The target was an LprI N-terminal domain-containing protein from Roseobacteraceae, annotated as a lysozyme inhibitor.

Target (residues without a prefix): MTAAALLFALPLTIAARADTISERQLSADYAVCLGRLTAVTEHMWLMQDPLADALALRRDWVKALYDATRLLLPGDTPLREQHMMLRIRARRDQEQLLEAGAFSKDSRRARMAEATATRQLFTCHQLVTR

Starting antibody Fv (heavy chain H: and light chain L:, each numbered sequentially): VH: EVKLEESGGGLVQPGGSLKLSCAASGFTFDEYILSWVRQTPDKRLELVAATFEIVGLNYYPDSVKGRFTISRDRAKNTLYLQMSSLKSEDTAMYYCTRRSIFGYHLLDYWGQGTLVTVSA VL: DIVMTQSQKFMSTSVGDRVTVTCKASQNVGNRLAWYQQKPGQSPKGLIYSASNRASGVPDRFIGSGSGTDFTLTISNVQSGDLAEYFCQQSYSEPLTFGAGTKLELK

This is the structural model for those sequences.
């Protein structure tokens, strides 16, 4: 085996693994943000917030990004299940924060929950506006 | 401690322009809905601009649409209101205000205001 | 735009009294109603949100009530520090709109 053949094989193998890891993390980030935006838009519609429709457009944009990055992943069942669980967990966690912020009788807990929900939503905004 | 500090008010002729600033501190500037509310000499309050950074939208009522522009400078934690084609009806105290995206129904912090007088 | 009407521009009262400020919306706004206090020479300060919830640090003597189109702010045991103008604001739809204000004065 020639040294040239070994050198070409090694860099391509490393590059392929790095791209796959980056794609998995990006898809996971979009899954989390899709869950959060779903919870926020549902909450805003329930509260009749005039921003609800604008935020739903942001949710739909993140869904398109999530769907696109998933096409770049291996089609194995455990990875797809992981990302589905991330989305479901993120939606539920965001719902709990929004409920506490809106309805908790403990004003400190309500303010902390609202601040956390706001920061988590802004992180998703930063992800899609880079 | 949350602080909002307006500046840039003054006397201007009709048709003129003016740029207001609001320095913000004590909170993560980009995470909130920021707004300009004016109070006319008869004490009426009117929202004249809001920026919804999280969704990338700005709102203006018809009374100022096309004449006023809201913007942010994230590096300076400063909100701006660019006013043009000013009319005597725009004479007011201009307040910078903050609201949570989820506490949309209450403007929880207000600056001290900056006075704009539009007079021939 | 939703028009908010505060029919009384001025109200006279005495320390220890109960006073009720009214606000009417031109359409049903549910409970999406806030109240603000503005003392002379100061910026507005939030008192009530969602019709009846007191903002942090607001004394129990400030009581918001109502839903739909008719809302009230009741101030029990009026203090001299309550001399201010009171504004209602609907938060149901953009643009957010305010009542014209009710000024509370001591006799």
């Amino acid at each position: 085996m020639t040294a040239a053949a070994l050198l070409f094989a090694l860099p391509l193998t490393i590059a392929a693994r790095a791209d796959t890891i980056s794609e998995r993390q990006l898809s996971a980030d979009y899954a989390v943000c899709l869950g959060r935006l779903t919870a926020v838009t549902e909450h805003m519609w329930l509260m009749q917030d005039p921003l609800a429709d604008a935020l739903a457009l942001r949710r739909d944009w993140v869904k398109a990004l999530y769907d696109a990055t998933r096409l770049l992943l291996p089609g194995d069942t455990p990875l797809r299940e992981q990302h589905m669980m991330l989305r479901i967990r993120a939606r539920r966690d965001q719902e709990q924060l929004l409920e506490a912020g809106a309805f908790s009788k403990d004003s400190r807990r309500a303010r902390m929950a609202e601040a956390t929900a706001t920061r988590q939503l802004f992180t998703c905004h930063q992800l899609v506006t880079r | 401690e949350v602080k909002l500090e307006e500046s840039g008010g003054g006397l201007v002729q009709p048709g003129g322009s003016l740029k207001l600033s609001c320095a913000a501190s004590g909170f993560t500037f980009d995470e909130y809905i920021l707004s300009w509310v004016r109070q006319t000499p008869d004490k009426r309050l009117e929202l004249v601009a809001a920026t919804f950074e999280i969704v990338g939208l700005n709102y203006y009522p018809d009374s100022v649409k096309g004449r006023f522009t809201i913007s942010r400078d994230r590096a300076k934690n400063t909100l701006y209101l660019q006013m043009s084609s000013l009319k005597s009806e725009d004479t007011a105290m201009y307040y910078c205000t903050r609201r949570s995206i989820f506490g949309y129904h209450l403007l929880d912090y207000w600056g001290q205001g900056t006075l704009v007088t539009v007079s021939a | 735009d939703i028009v908010m009407t505060q029919s009384q521009k001025f109200m006279s009262t005495s320390v220890g009294d109960r006073v009720t400020v009214t606000c009417k919306a031109s359409q049903n706004v549910g409970n999406r109603l806030a109240w603000y206090q503005q003392k002379p020479g100061q910026s507005p300060k939030g008192l009530i949100y969602s019709a009846s919830n007191r903002a942090s640090g607001v004394p129990d003597r400030f009581i918001g009530s109502g839903s739909g189109t008719d809302f009230t702010l009741t101030i029990s045991n009026v203090q001299s520090g309550d001399l201010a103008e009171y504004f209602c604001q609907q938060s149901y739809s953009e643009p957010l709109t305010f009542g014209a204000g009710t000024k509370l004065e001591l006799k």

Every structure here, and every gain, loss or lack of change in binding, was estimated by computation rather than measured.

## Candidate 1: CDR-H2 and CDR-H3

With H:I54P and H:G103F, the antibody was expected to be a much weaker binder than the starting design, which remained the reference. No reliable complex was predicted. H:Ile54 had lain against the target's Leu121, Phe122 and His125, with backbone hydrogen bonds to Arg58 and His125, while the H:Gly103 backbone had bonded to Glu114. Proline restricts a backbone and phenylalanine needs far more room than glycine, so either could have disrupted the fit.

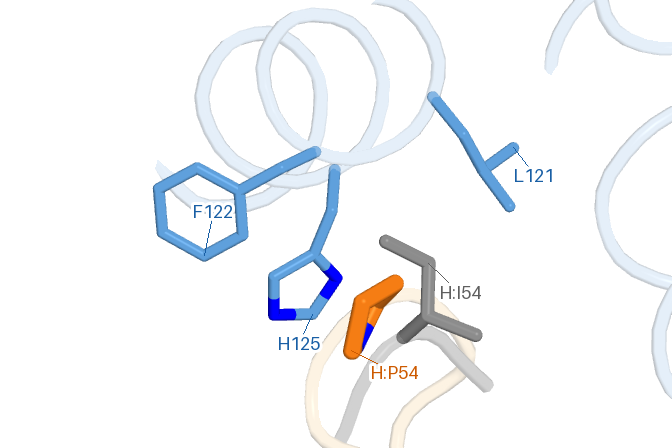
H:I54P near Leu121, Phe122 and His125, with the old side chain gray, the new one orange and the target's residues blue. Throughout, dashed lines are the polar contacts of just the one model drawn; some don't hold up in repeat predictions, and the text doesn't count them.

## Candidate 2: CDR-H3

H:I101P gave an expected stronger binder and became the reference. The isoleucine had rested on Met44 and Leu121, whereas the proline met Thr118. H:Tyr32 also reached Thr118, and H:Glu53 settled against His125, although H:Ile54 lost its hydrogen bond there. The ring may have held the loop in a favorable shape.

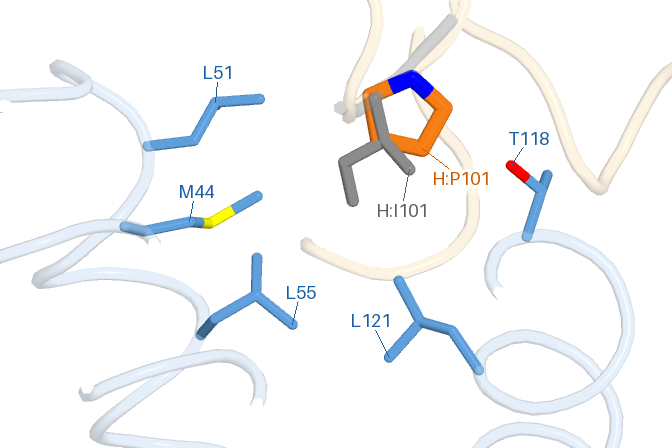
H:I101P with the target's Met44, Thr118 and Leu121.

## Candidate 3: all heavy CDRs and CDR-L3

Combining H:D30E, H:G56V, H:G103D and L:Y92L produced what was expected to be a far weaker binder, with no dependable pose. Previously H:Asp30 had contacted Phe122, while H:Gly56 and L:Tyr92 had only grazed Arg58 and Pro50, respectively. An aspartate replacing H:Gly103 might have repelled its partner Glu114, but no mutation could be singled out.

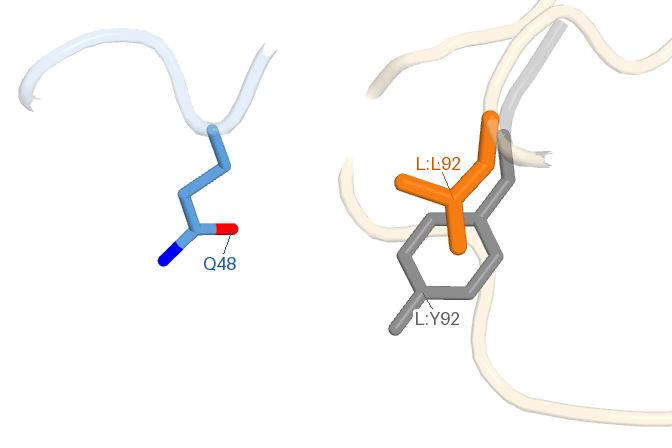
L:Y92L near the target's Gln48, with the variant laid onto the reference pose.

## Candidate 4: CDR-H3

H:F102R was expected to make a much weaker binder. The phenylalanine had nestled among Val40, Met44, Leu98, Glu114, Ala117, Thr118 and Leu121, and the arginine variant could not be placed with confidence. Burying a charge in this largely nonpolar pocket was probably too costly, even with Glu114 nearby.

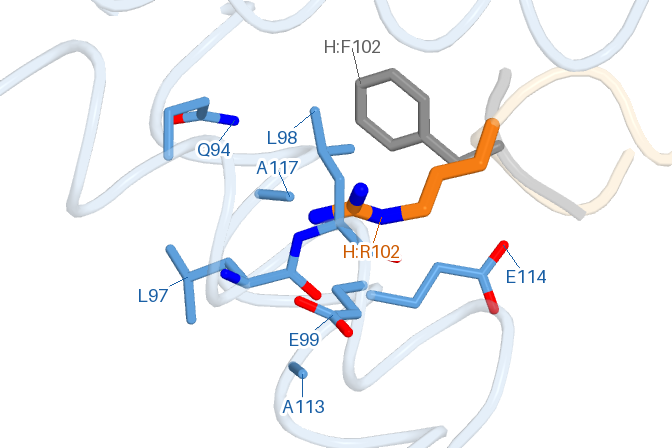
H:F102R, laid onto the reference pose, near the target's Leu98, Glu114 and Ala117.

## Candidate 5: CDR-H3

A far weaker binder was expected from H:S100T. The serine had hydrogen-bonded to Glu114, and with threonine no convincing complex emerged. Threonine keeps a hydroxyl, so the old contact did not explain the loss, though branching close to the backbone may have strained the loop.

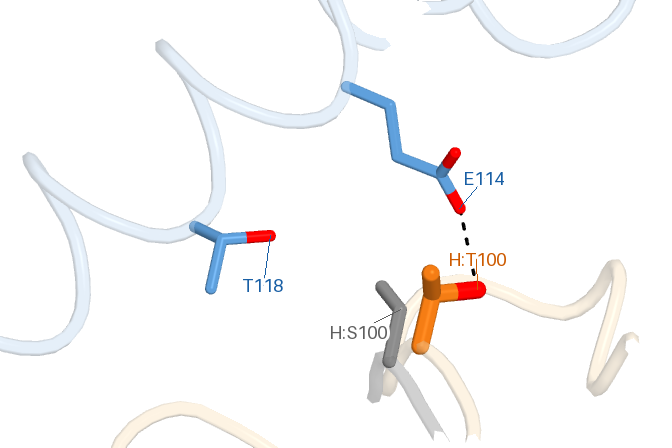
H:S100T beside the target's Glu114 and Thr118.

## Candidate 6: both chains

The candidate carrying H:I33T, H:Y104M, L:S56W and L:Y92W was expected to be a weaker binder. H:Tyr104 had hydrogen-bonded to His43 and covered Met47 and Ala102, but methionine merely brushed Glu114. H:Thr33 made no lasting contact, and H:Ser100 lost its bond to Glu114. L:Trp56 reached Ser107 and Arg111, and L:Trp92 met Gln48, yet these additions apparently did not offset the losses.

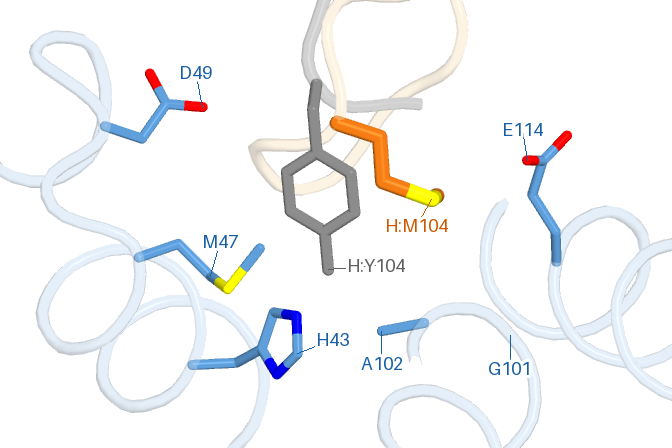
H:Y104M with the target's His43, Met47, Ala102 and Glu114.

## Candidate 7: CDR-H1 and CDR-L1

For H:Y32F with L:R32Y, the expectation was a much weaker binder, and the predicted pose was unreliable. H:Tyr32 had leaned on Thr118, and L:Arg32 had hydrogen-bonded to the Met47 backbone. Losing the arginine's long, flexible donor was a plausible cause, although the two mutations were never separated.

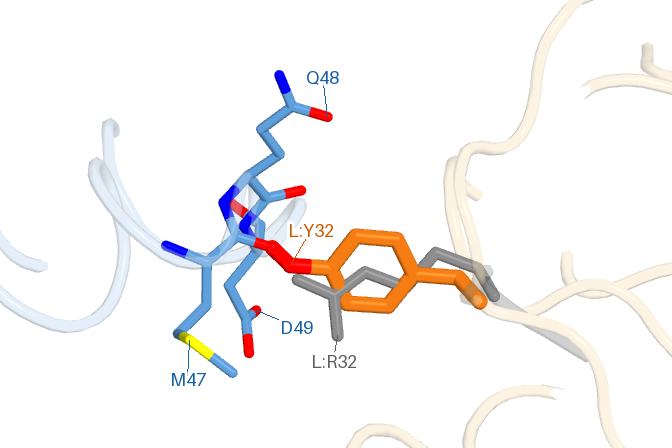
L:R32Y near the target's Met47, Gln48 and Asp49.

## Candidate 8: CDR-H2, CDR-H3 and CDR-L3

Together, H:I54V, H:G56D, H:S100R and L:E94V yielded an expected stronger binder, and all were carried into the new reference. H:Arg100 replaced the serine's hydrogen bond to Glu114 with a salt bridge and also bonded to the target's Gly101 backbone. L:Val94 found Pro50, where the glutamate had made no steady contact.

The pose shifted, drawing CDR-H1 away from Phe122 and Thr118 and bringing H:Phe52 and H:Val55 onto Leu121. H:Val54 sat on Thr118 and Phe122, while H:Asp56 only skimmed Arg58 and His125. Charge pairing and new nonpolar contact may both have helped.

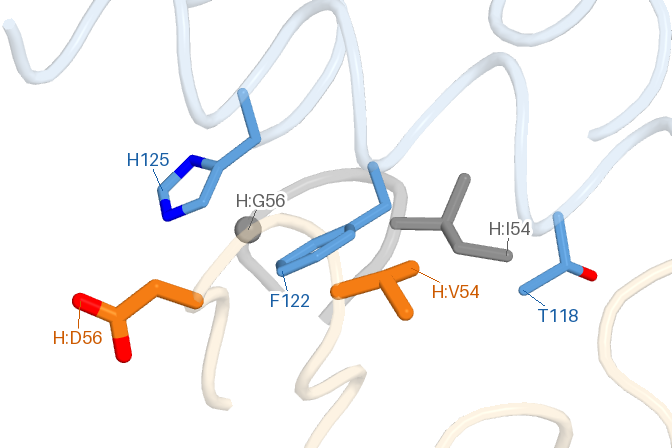
H:I54V and H:G56D near the target's Thr118, Phe122 and His125, with the old binder laid onto the new pose.

## Candidate 9: CDR-H2 and CDR-H3

H:V54T with H:Y104F left the expected binding about the same, and the reference stood. Threonine, shaped much like valine, stayed on Thr118 and Phe122. The phenylalanine kept the tyrosine's contacts with the target's Met47 and Phe103. Shape seemed to matter more than a hydroxyl at these sites.

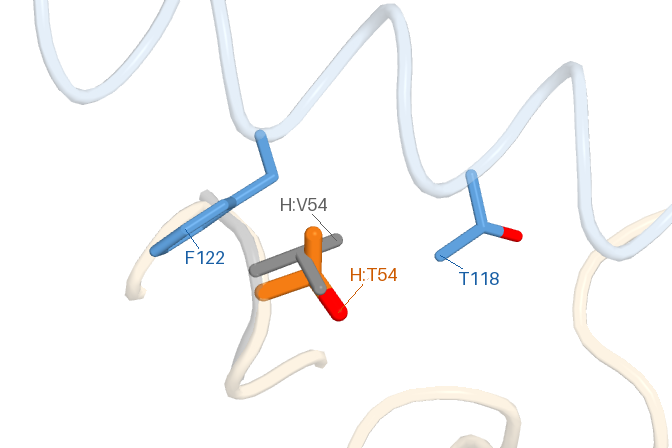
H:V54T against the target's Thr118 and Phe122.

## Candidate 10: CDR-H1

No real change in binding was expected from H:I33V, which was not kept. Valine touched Leu51 as isoleucine had, suggesting that the extra carbon was dispensable. New contacts of H:Phe52 with Thr118 and H:His105 with Asp49 brought no evident benefit.

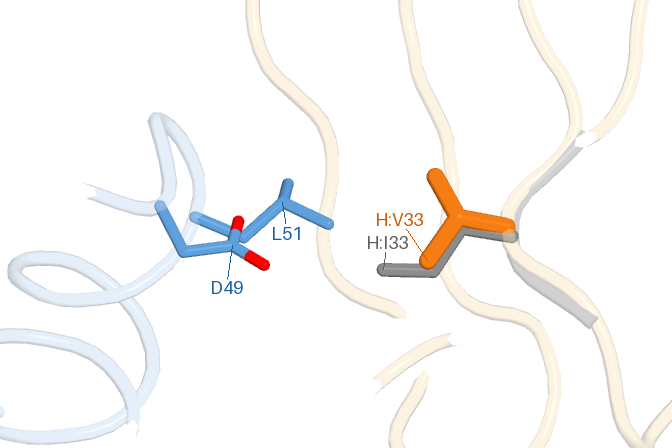
H:I33V near the target's Asp49 and Leu51.

## Candidate 11: CDR-H3

The H:F102H variant was expected to be a weaker binder. Histidine preserved the backbone hydrogen bonds to His43 and Glu114, stayed against Leu98 and added a hydrogen bond to Thr118. However, it lost the phenylalanine's packing against Val40, His43 and Ala117. As with arginine, the pocket seemed to prefer a nonpolar ring.

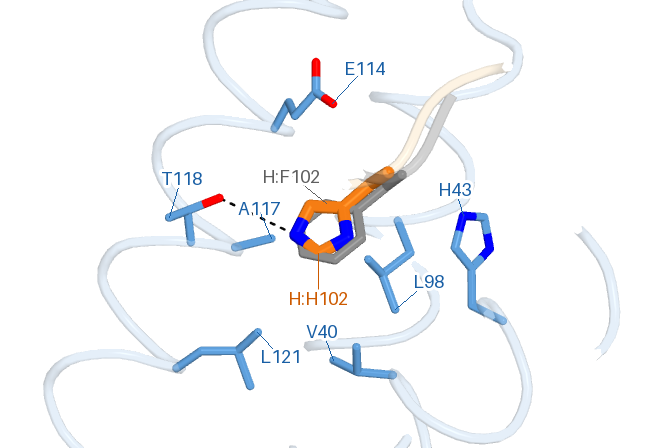
H:F102H among the target's Val40, His43, Leu98, Glu114, Ala117 and Thr118.

## Candidate 12: CDR-H3 and CDR-L3

Pairing H:R100Y with L:Y92D gave an expected weaker binder. The new tyrosine lay against Arg111 and Glu114 without the salt bridge or the bond to Gly101, and H:Tyr104 came away from the target's Met47 and Phe103. H:Glu31 and H:Tyr32 gained interactions with Arg111, apparently too little to compensate. L:Asp92 hardly reached Gln48, like its predecessor, making the heavy-chain mutation the likelier cause.

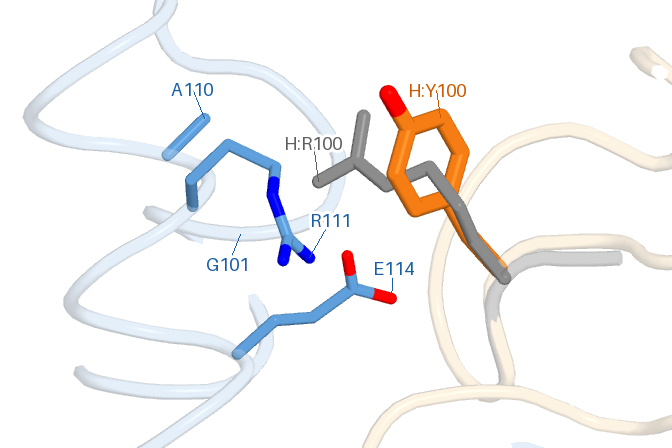
H:R100Y with the target's Gly101, Arg111 and Glu114.

## Candidate 13: CDR-H3

With H:R99K and H:H105Y, the antibody was expected to bind about as well as the reference, and neither was retained. Lysine maintained the salt bridge to Asp49, suggesting that either positive side chain could serve. H:Tyr105 reached Pro50 where histidine had no steady partner, while H:Phe102 lost its backbone bond to Glu114.

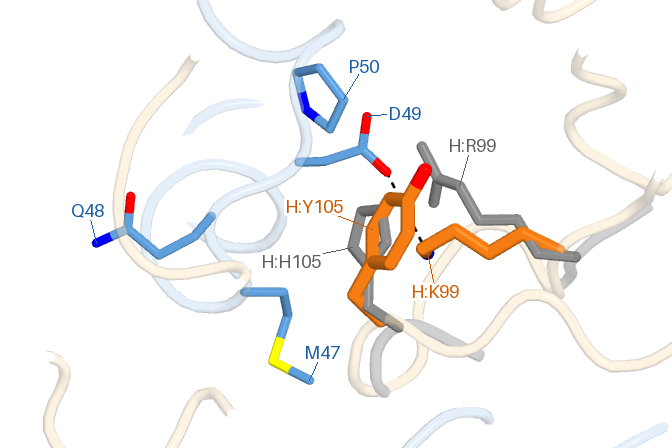
H:R99K and H:H105Y near the target's Asp49 and Pro50.

## Candidate 14: CDR-H3

H:R100L alone was expected to make a weaker binder. Leucine still rested on Glu114 but could form neither the salt bridge nor the hydrogen bond to Gly101. Since the loss came despite added packing by H:Phe102, the arginine's polar interactions probably mattered.

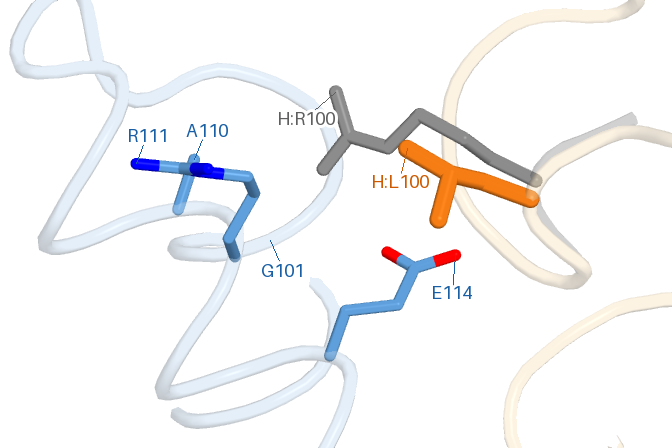
H:R100L with the target's Gly101 and Glu114.

## Candidate 15: CDR-H3

On its own, H:Y104F left the expected binding essentially unchanged and was set aside. The ring remained on the target's Met47 and Phe103, with small rearrangements elsewhere. This supported the inference from candidate 9 that the hydroxyl contributed little in this pose.

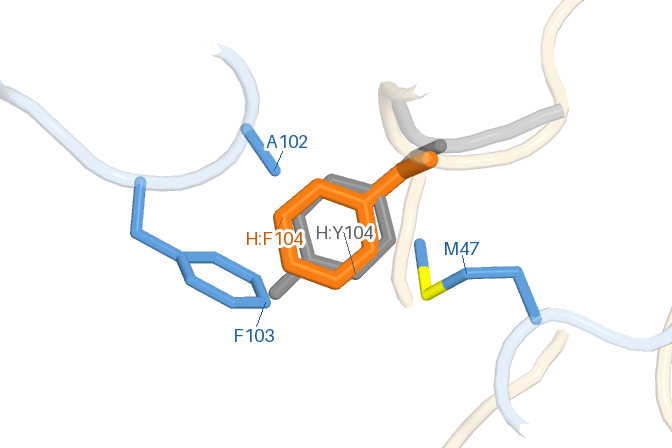
H:Y104F beside the target's Met47, Ala102 and Phe103.

## Candidate 16: CDR-H2

A stronger binder was expected from H:V54I with H:L57I, and this became the reference. The restored H:Ile54 kept the valine's contacts with Thr118 and Phe122. H:Ile57 retained the leucine's contacts with the target's Ala54 and Leu55 and added Leu51. The H:Asp56 backbone gained a hydrogen bond to Arg58, and H:Phe52 moved from Leu121 to Thr118. Better seating of CDR-H2 may explain the gain, though neither mutation was tested alone.

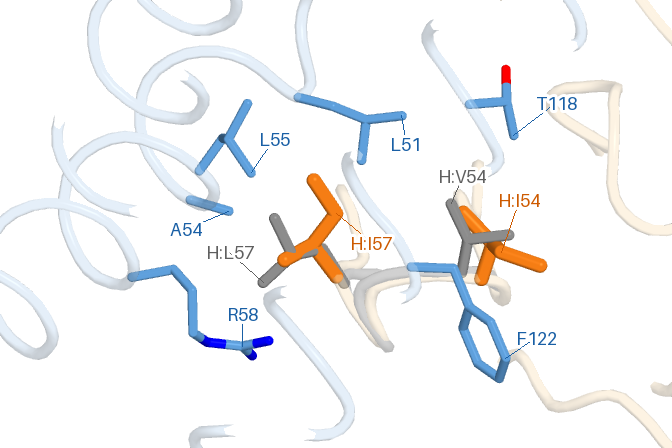
H:L57I and H:V54I with the target's Leu51, Ala54, Leu55, Thr118 and Phe122.

## The resulting design and its interface

Candidate 16 was the best overall, with a confidently predicted interface, and was expected to be a much stronger binder than the start. It carried H:G56D, H:L57I, H:S100R, H:I101P and L:E94V.

Final sequence: VH: EVKLEESGGGLVQPGGSLKLSCAASGFTFDEYILSWVRQTPDKRLELVAATFEIVDINYYPDSVKGRFTISRDRAKNTLYLQMSSLKSEDTAMYYCTRRRPFGYHLLDYWGQGTLVTVSA VL: DIVMTQSQKFMSTSVGDRVTVTCKASQNVGNRLAWYQQKPGQSPKGLIYSASNRASGVPDRFIGSGSGTDFTLTISNVQSGDLAEYFCQQSYSVPLTFGAGTKLELK

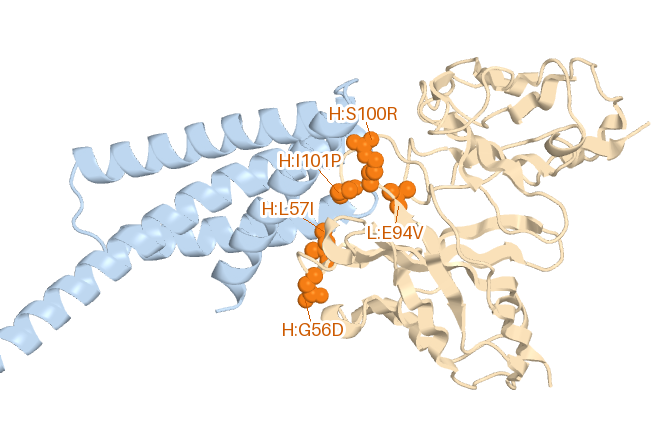
The final complex, with the target pale blue, the binder pale orange and side chains that differ from the start as orange spheres.

The predictions favored a CDR-H3 with a nonpolar aromatic ring, H:Phe102, in the pocket lined by Val40, His43, Leu98 and Ala117. Beside it, they favored H:Pro101 and the positive H:Arg100, which paired with Glu114. Arginine or lysine at H:99 served Asp49, and tyrosine or phenylalanine at H:104 covered the target's Met47 and Phe103.

Around this core, branched nonpolar side chains suited the target: H:Ile54 on Thr118 and Phe122, H:Ile57 and H:Ile33 on Leu51, and L:Val94 on Pro50. The CDR-H2 backbone bonded to Arg58, and L:Arg32 to the Leu46 backbone.

The predictions argued against charged or polar replacements for H:Phe102, and against threonine or leucine at H:100. Replacing H:Gly103 or L:Arg32, or placing proline at H:54, methionine at H:104 or tyrosine at H:100, also looked risky, though those mutations were seen only in combination with others.